The target is a hydrogenase maturation protease from the PVC group, possibly a single domain of it: MTSVGKVLLIGFGNPGRLDDGLGPALAEIFEEKSFPGLTIDSNYQLSVEDAASVAENDIVIFADASINGTEPFSFQKLTPKASLTFSTHSIEPDNVLGLAHELFKTKTQGYILGIRGYDFNEFGQYLSEKAKNNLKDAVIFLEQTLTTNNFKEIN

The starting design is an 87-residue minibinder: QKKKKKKKREKKMEKILKPVKEKFEELKKKFEKVENDGDPKEYEEALEDFKKFVSIIKLLLKFSGPNSDALKRLRKILEEIEKEYFN

The two are predicted to dock like this:
Amino acid sequence: MTSVGKVLLIGFGNPGRLDDGLGPALAEIFEEKSFPGLTIDSNYQLSVEDAASVAENDIVIFADASINGTEPFSFQKLTPKASLTFSTHSIEPDNVLGLAHELFKTKTQGYILGIRGYDFNEFGQYLSEKAKNNLKDAVIFLEQTLTTNNFKEIN
Amino acid sequence: QKKKKKKKREKKMEKILKPVKEKFEELKKKFEKVENDGDPKEYEEALEDFKKFVSIIKLLLKFSGPNSDALKRLRKILEEIEKEYFN
């Protein structure tokens, strides 16, 4: 049995905005699996405090919806962002990883799993059918990745 | 549920404040050392380290919850840096 080190999965997005719920949906699925060595968190959006949780792990995987990304999903390694000037109202995965590295002197490796979504502009606590299919593909990929400890990028 | 979530976030912020304080003391000691020794290249590196640290503090301030003790500590650090090292 191949085991990975400590892995943190953070699914983020708004479950009340259709496919923007893809990140939290992935997190919910993996909570039910009770995958060994995996810690799950699910949030509406990222926060600077997440850097502390990231620093406690060997690997962090951020999962969210991708509006115009690769179908069915992309999986890319993050570069910690060393210098930060923000014009937005939310912090991004590379910023959280950068904070973890700078504040805790950690070597945590970060990845983003961007699951292609389609419907975002209305209220609704459901995923489009196409997004559900992409989510299933992402789940299979992430299970294989964690089981084999092989973090292969998918562009 | 709101009270439990707020307490969890405050606990995570305290974990961040400890290394922030430690880094600040480290940078102050580094700056005092090069200020006394007079090496211009090392002085510029120490100042650049402070600039990067300020960027981190500003990011923490922007995305932290309001009116917490953590925010007061972070603001005090930022004020000290700006008064003592950037003026």

The binder's first two helices lie against a site that includes the target's helical residues V48, E49, L99, L103 and F104, and a loop running through L84 and I91. Every structure and binding outcome here is a computer prediction, not a measurement. Each mutant is compared with the parent, the best design up to that point.

## Y85H

Binder Y85, in helix 3, has no steady contact with the target. Does Y to H at position 85 do anything to binding?

Prediction: Not really, it's neutral. Histidine makes no lasting contact either, and the parent stays.

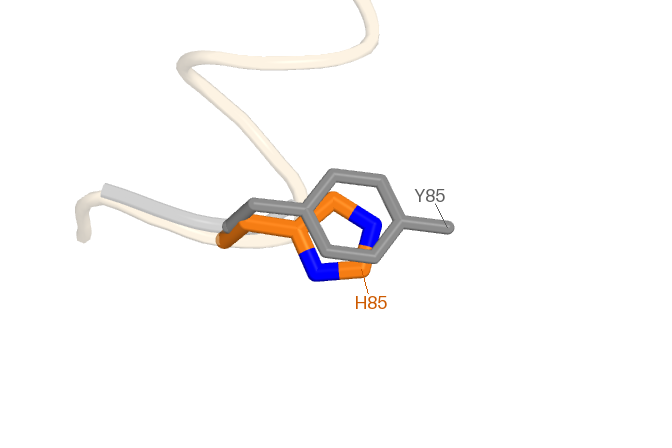
Y85H, with no target residue near enough to draw; close-ups show the old side chain in gray, the new in orange and target residues in blue. The close-ups each come from a single predicted structure, whose polar contacts are dashed; only those that persist from model to model count as bonds in the text.

## L59R

Binder L59, in helix 2, rests against target L84, I91 and L99. Does binding survive L to R at position 59 intact?

Prediction: No, it weakens. Arginine hydrogen-bonds to target S83 and touches L84 and F86, but leaves I91 and L99. The new polar contacts probably can't repay the lost hydrophobic packing.

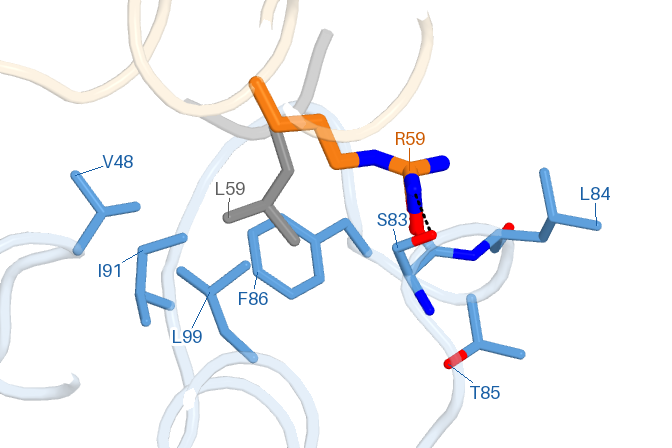
L59R with target S83, L84, F86, I91 and L99.

## K15L

In helix 1, binder K15 touches target A52 and forms a salt bridge with E56. Would K to L at position 15 make the complex more or less stable?

Prediction: About equally stable. Leucine only grazes target A52 and F104, so the salt bridge looks dispensable.

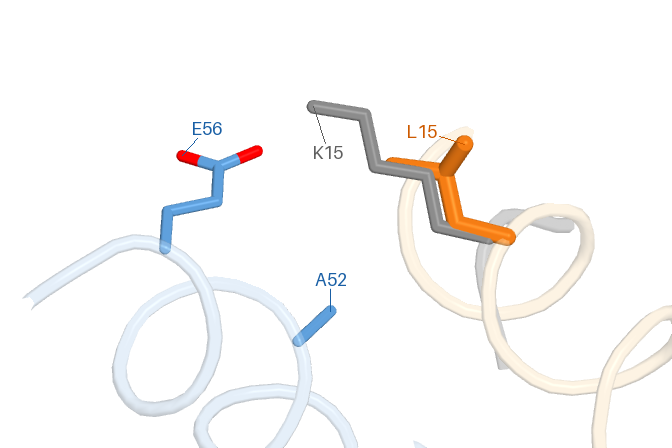
K15L with target A52 and E56.

## I16M

Next door, binder I16 lies against target E49 and F104. Would I to M at position 16 help or hurt?

Prediction: Neither, really. Methionine keeps both and adds target V48, while binder K15 and P19 slip off target A52 and L103. The gain and losses may cancel.

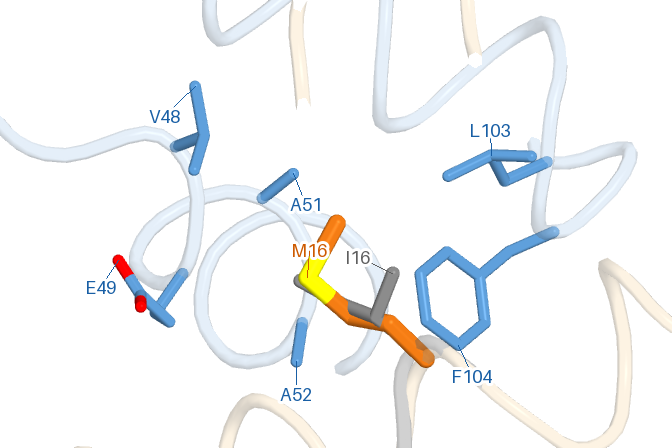
I16M with target V48, E49 and F104.

## F63L

Binder F63, at the end of helix 2, sits against target H89, S90 and I91. Does F to L at position 63 affect binding?

Prediction: Yes, it weakens it. Leucine touches target V48 and I91 but misses H89 and S90, and binder L60 loses target L99. A smaller side chain probably can't cover the loop as the ring does.

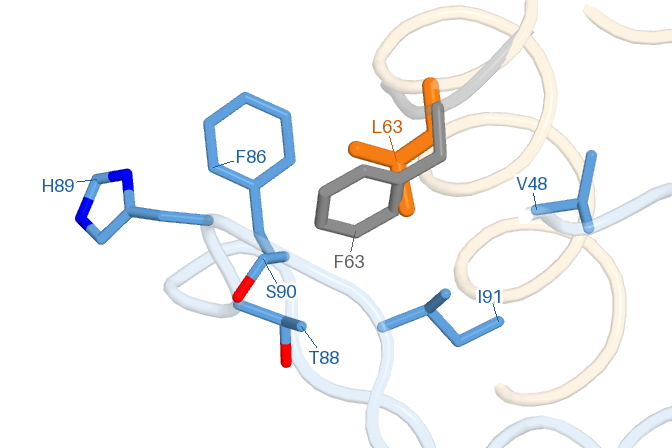
F63L with target V48, H89, S90 and I91.

## R9N

Binder R9, in helix 1, leans on target E49 and pairs with its charge. Does binding come through R to N at position 9 intact?

Prediction: Yes, intact. The short, uncharged asparagine hardly reaches target E49, suggesting that this salt bridge adds little.

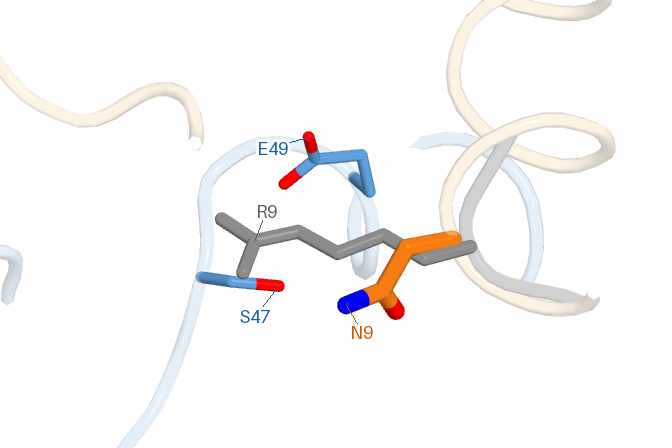
R9N with target S47 and E49.

## L59Q

The parent still has L59 against target L84, I91 and L99. With L to Q at position 59, is the complex more or less stable?

Prediction: Less stable. Glutamine trades those partners for target F86, and a new salt bridge from binder K8 to target D41 doesn't compensate. With arginine also faring poorly, the trouble seems to be polarity, not just charge.

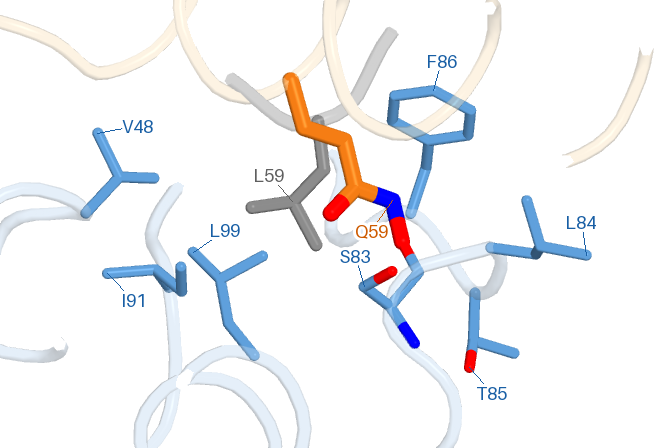
L59Q with target L84, F86, I91 and L99.

## L59M

Would L to M at position 59, facing the same target L84, I91 and L99, help or hurt the interaction?

Prediction: Help. Methionine keeps leucine's partners and adds target A82 and S83. Long and flexible yet nonpolar, it likely extends along the loop without abandoning the hydrophobic patch. This mutant becomes the parent.

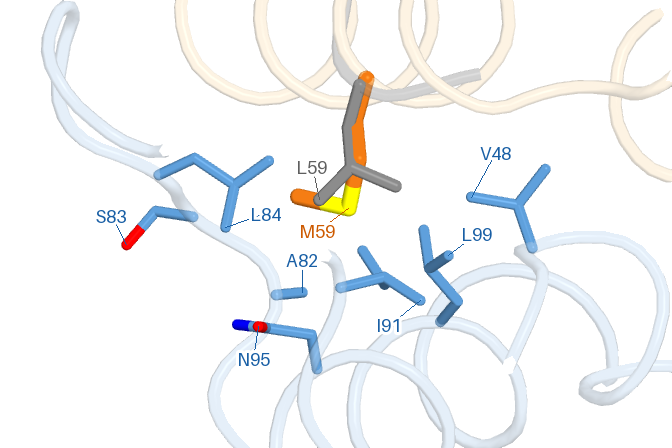
L59M with target A82, S83, L84, I91 and L99.

## F63H

In this parent, binder F63 touches target V48, L84 and the stretch from T88 to I91. Does F to H at position 63 change binding?

Prediction: Yes, it weakens it. Histidine retains only target V48 and I91, while binder I56 and M59 lose target L99 and A82. Taken with the leucine mutant, this suggests that neither a ring nor hydrophobicity alone is enough.

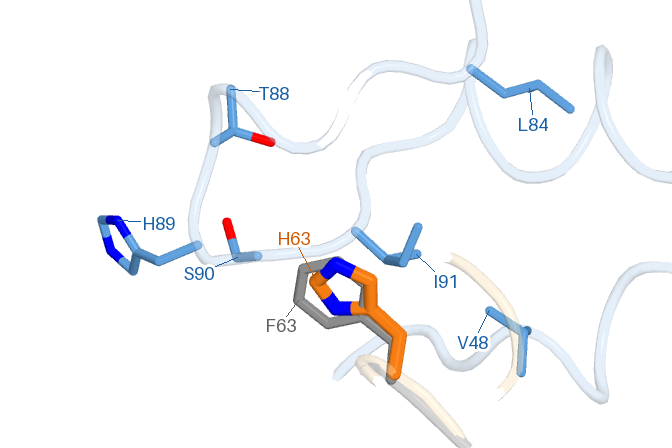
F63H with target V48, L84 and T88 to I91.

## I56M

Binder I56, in helix 2, nestles against target L99, E102 and L103. Does binding hold up after I to M at position 56?

Prediction: No, it weakens. Methionine lets go of target E102, binder M59 loses target A82 and I91, and binder V20 loses target L103. The stiffer, branched isoleucine may hold the surrounding packing in place.

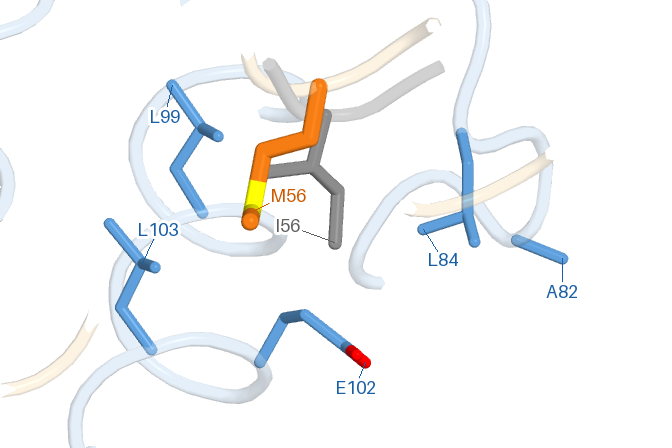
I56M with target A82, L99, E102 and L103.

## E26S

Binder E26, in helix 1, forms a salt bridge with target K105. If E to S at position 26 went in, would the complex be more or less stable?

Prediction: About equally stable. Serine makes no steady contact. Water may compete for this charge pair, leaving little to lose.

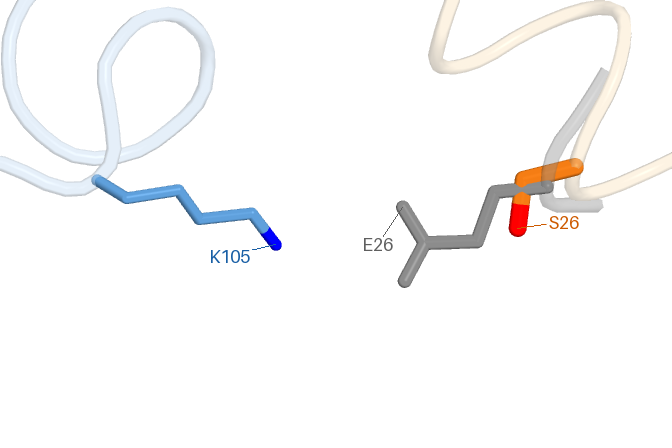
E26S with target K105.

## L60T

Binder L60, in helix 2, presses against target V48. Would L to T at position 60 help or hurt?

Prediction: Hurt, and badly. Threonine scarcely reaches target V48. Binder K12 also loses a salt bridge to target D50, and binder G65 a backbone hydrogen bond to target E49. A short, polar side chain probably leaves a hole in the hydrophobic packing.

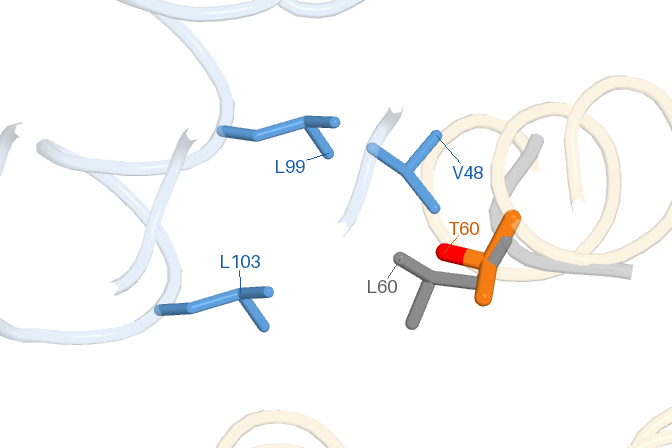
L60T with target V48, L99 and L103.

## R9P

Binder R9 still touches target E49 and forms a salt bridge with it. Does P in place of R at position 9 do anything to binding?

Prediction: Not really, although proline tends to disrupt helices. It makes no steady contact, binder K12 loses its salt bridges to target D41 and D50, and binder G65 its bond to target E49. Meanwhile, binder K23 hydrogen-bonds to the backbone of target E102, and binder M59 reaches target N95, which may offset the losses.

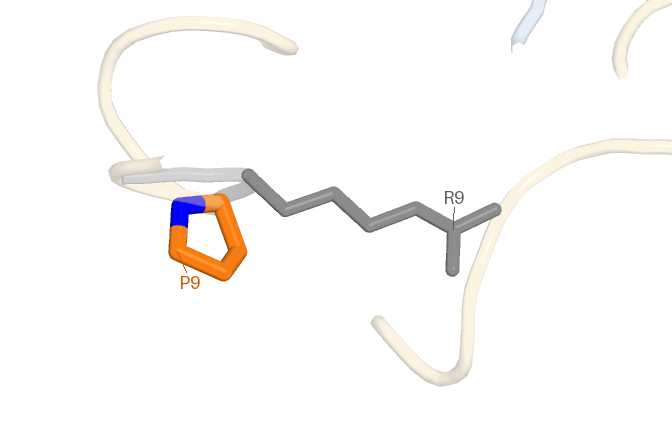
R9P, with the old binder laid onto the new pose and no target residue near enough to draw.

## P66V

Binder P66, in the loop after helix 2, has no lasting target contact. Does binding survive P to V at position 66?

Prediction: Yes, and it improves. Valine only brushes target E49, but binder F63 gains a backbone-to-backbone hydrogen bond with target V48, binder S64 hydrogen-bonds to target E49, and binder L60 meets target L103. Removing proline may free the loop to settle, outweighing contacts lost by binder R9, K12 and K15. This mutant is the new parent.

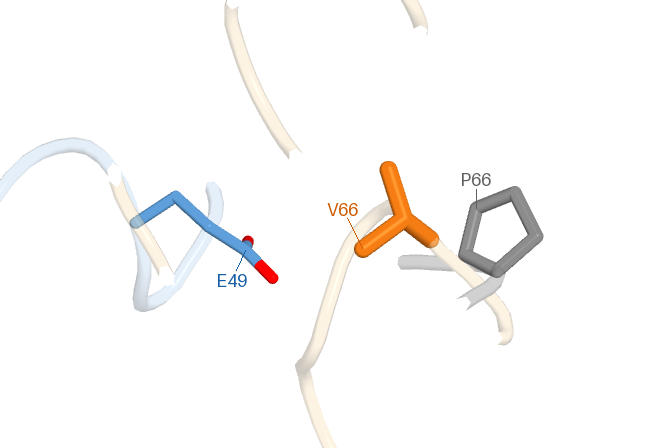
P66V with target E49.

## P19K

Binder P19, within helix 1, lies against target L103 and F104. Would P to K at position 19 leave the complex more or less stable?

Prediction: More stable. Lysine keeps both partners, while binder K15 gains target F104 and the bridge from binder E26 to target K105 returns. Lysine may allow a more regular helix while its hydrocarbon stem does the packing. The replacement is carried forward.

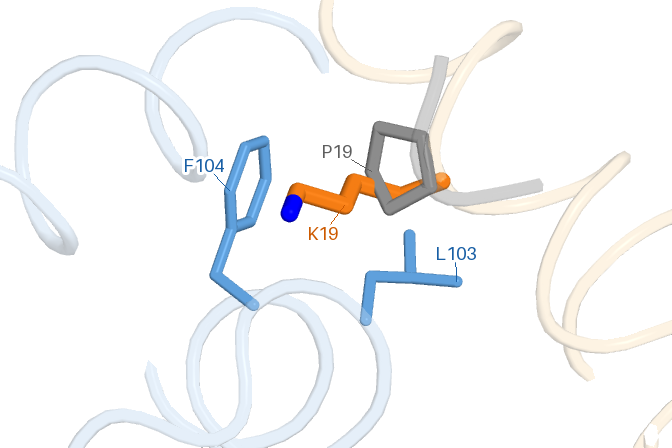
P19K with target L103 and F104.

## K23V

Binder K23, a turn further along, just grazes target E102. Would K to V at position 23 help or hurt?

Prediction: Hurt. Valine barely reaches target L103. Binder K12 and I16 gain contacts, but binder K15, E26 and I56 lose target F104, K105 and L103, respectively. Position 23's own faint contacts don't explain this, though valine's poor fit in helices might.

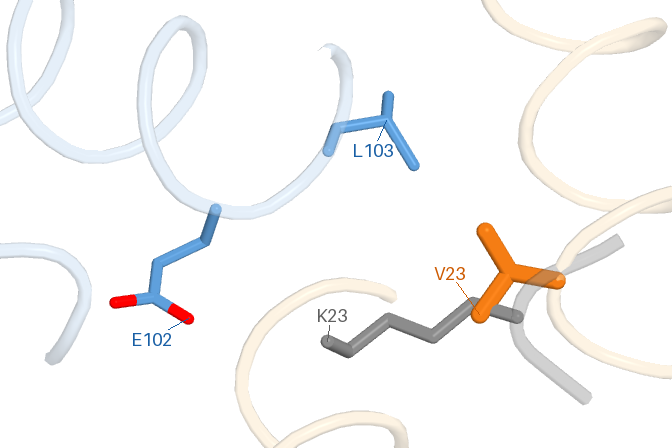
K23V with target E102 and L103.

## What this target wants

The best design carries L59M, P66V and P19K, and is predicted to bind far better than the start, with a confidently modelled interface: QKKKKKKKREKKMEKILKKVKEKFEELKKKFEKVENDGDPKEYEEALEDFKKFVSIIKMLLKFSGVNSDALKRLRKILEEIEKEYFN

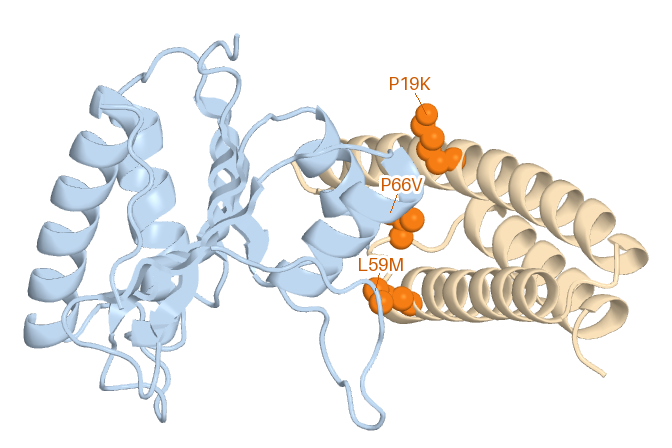
The final complex, with the target in pale blue, the binder in pale orange and side chains that differ from the start as orange spheres.

The predictions favor hydrophobic packing from the binder's helix 2. That means branched isoleucine at 56 against target E102 and L103, long nonpolar methionine at 59 reaching from target A82 to I91 and L99, leucine at 60 on target V48, and phenylalanine at 63 across the target's T88 to I91 loop. They also favor lysine over proline at binder position 19, against target L103 and F104, and valine over proline at 66, where the neighboring binder residues hydrogen-bond to target V48 and E49.

The salt bridges from binder positions 9, 15 and 26 each appear expendable, and position 16 accepts isoleucine or methionine. The replacements to avoid, by these predictions, are polar side chains at 59, smaller ones at 63, methionine at 56, valine at 23 and, above all, a short polar residue at 60.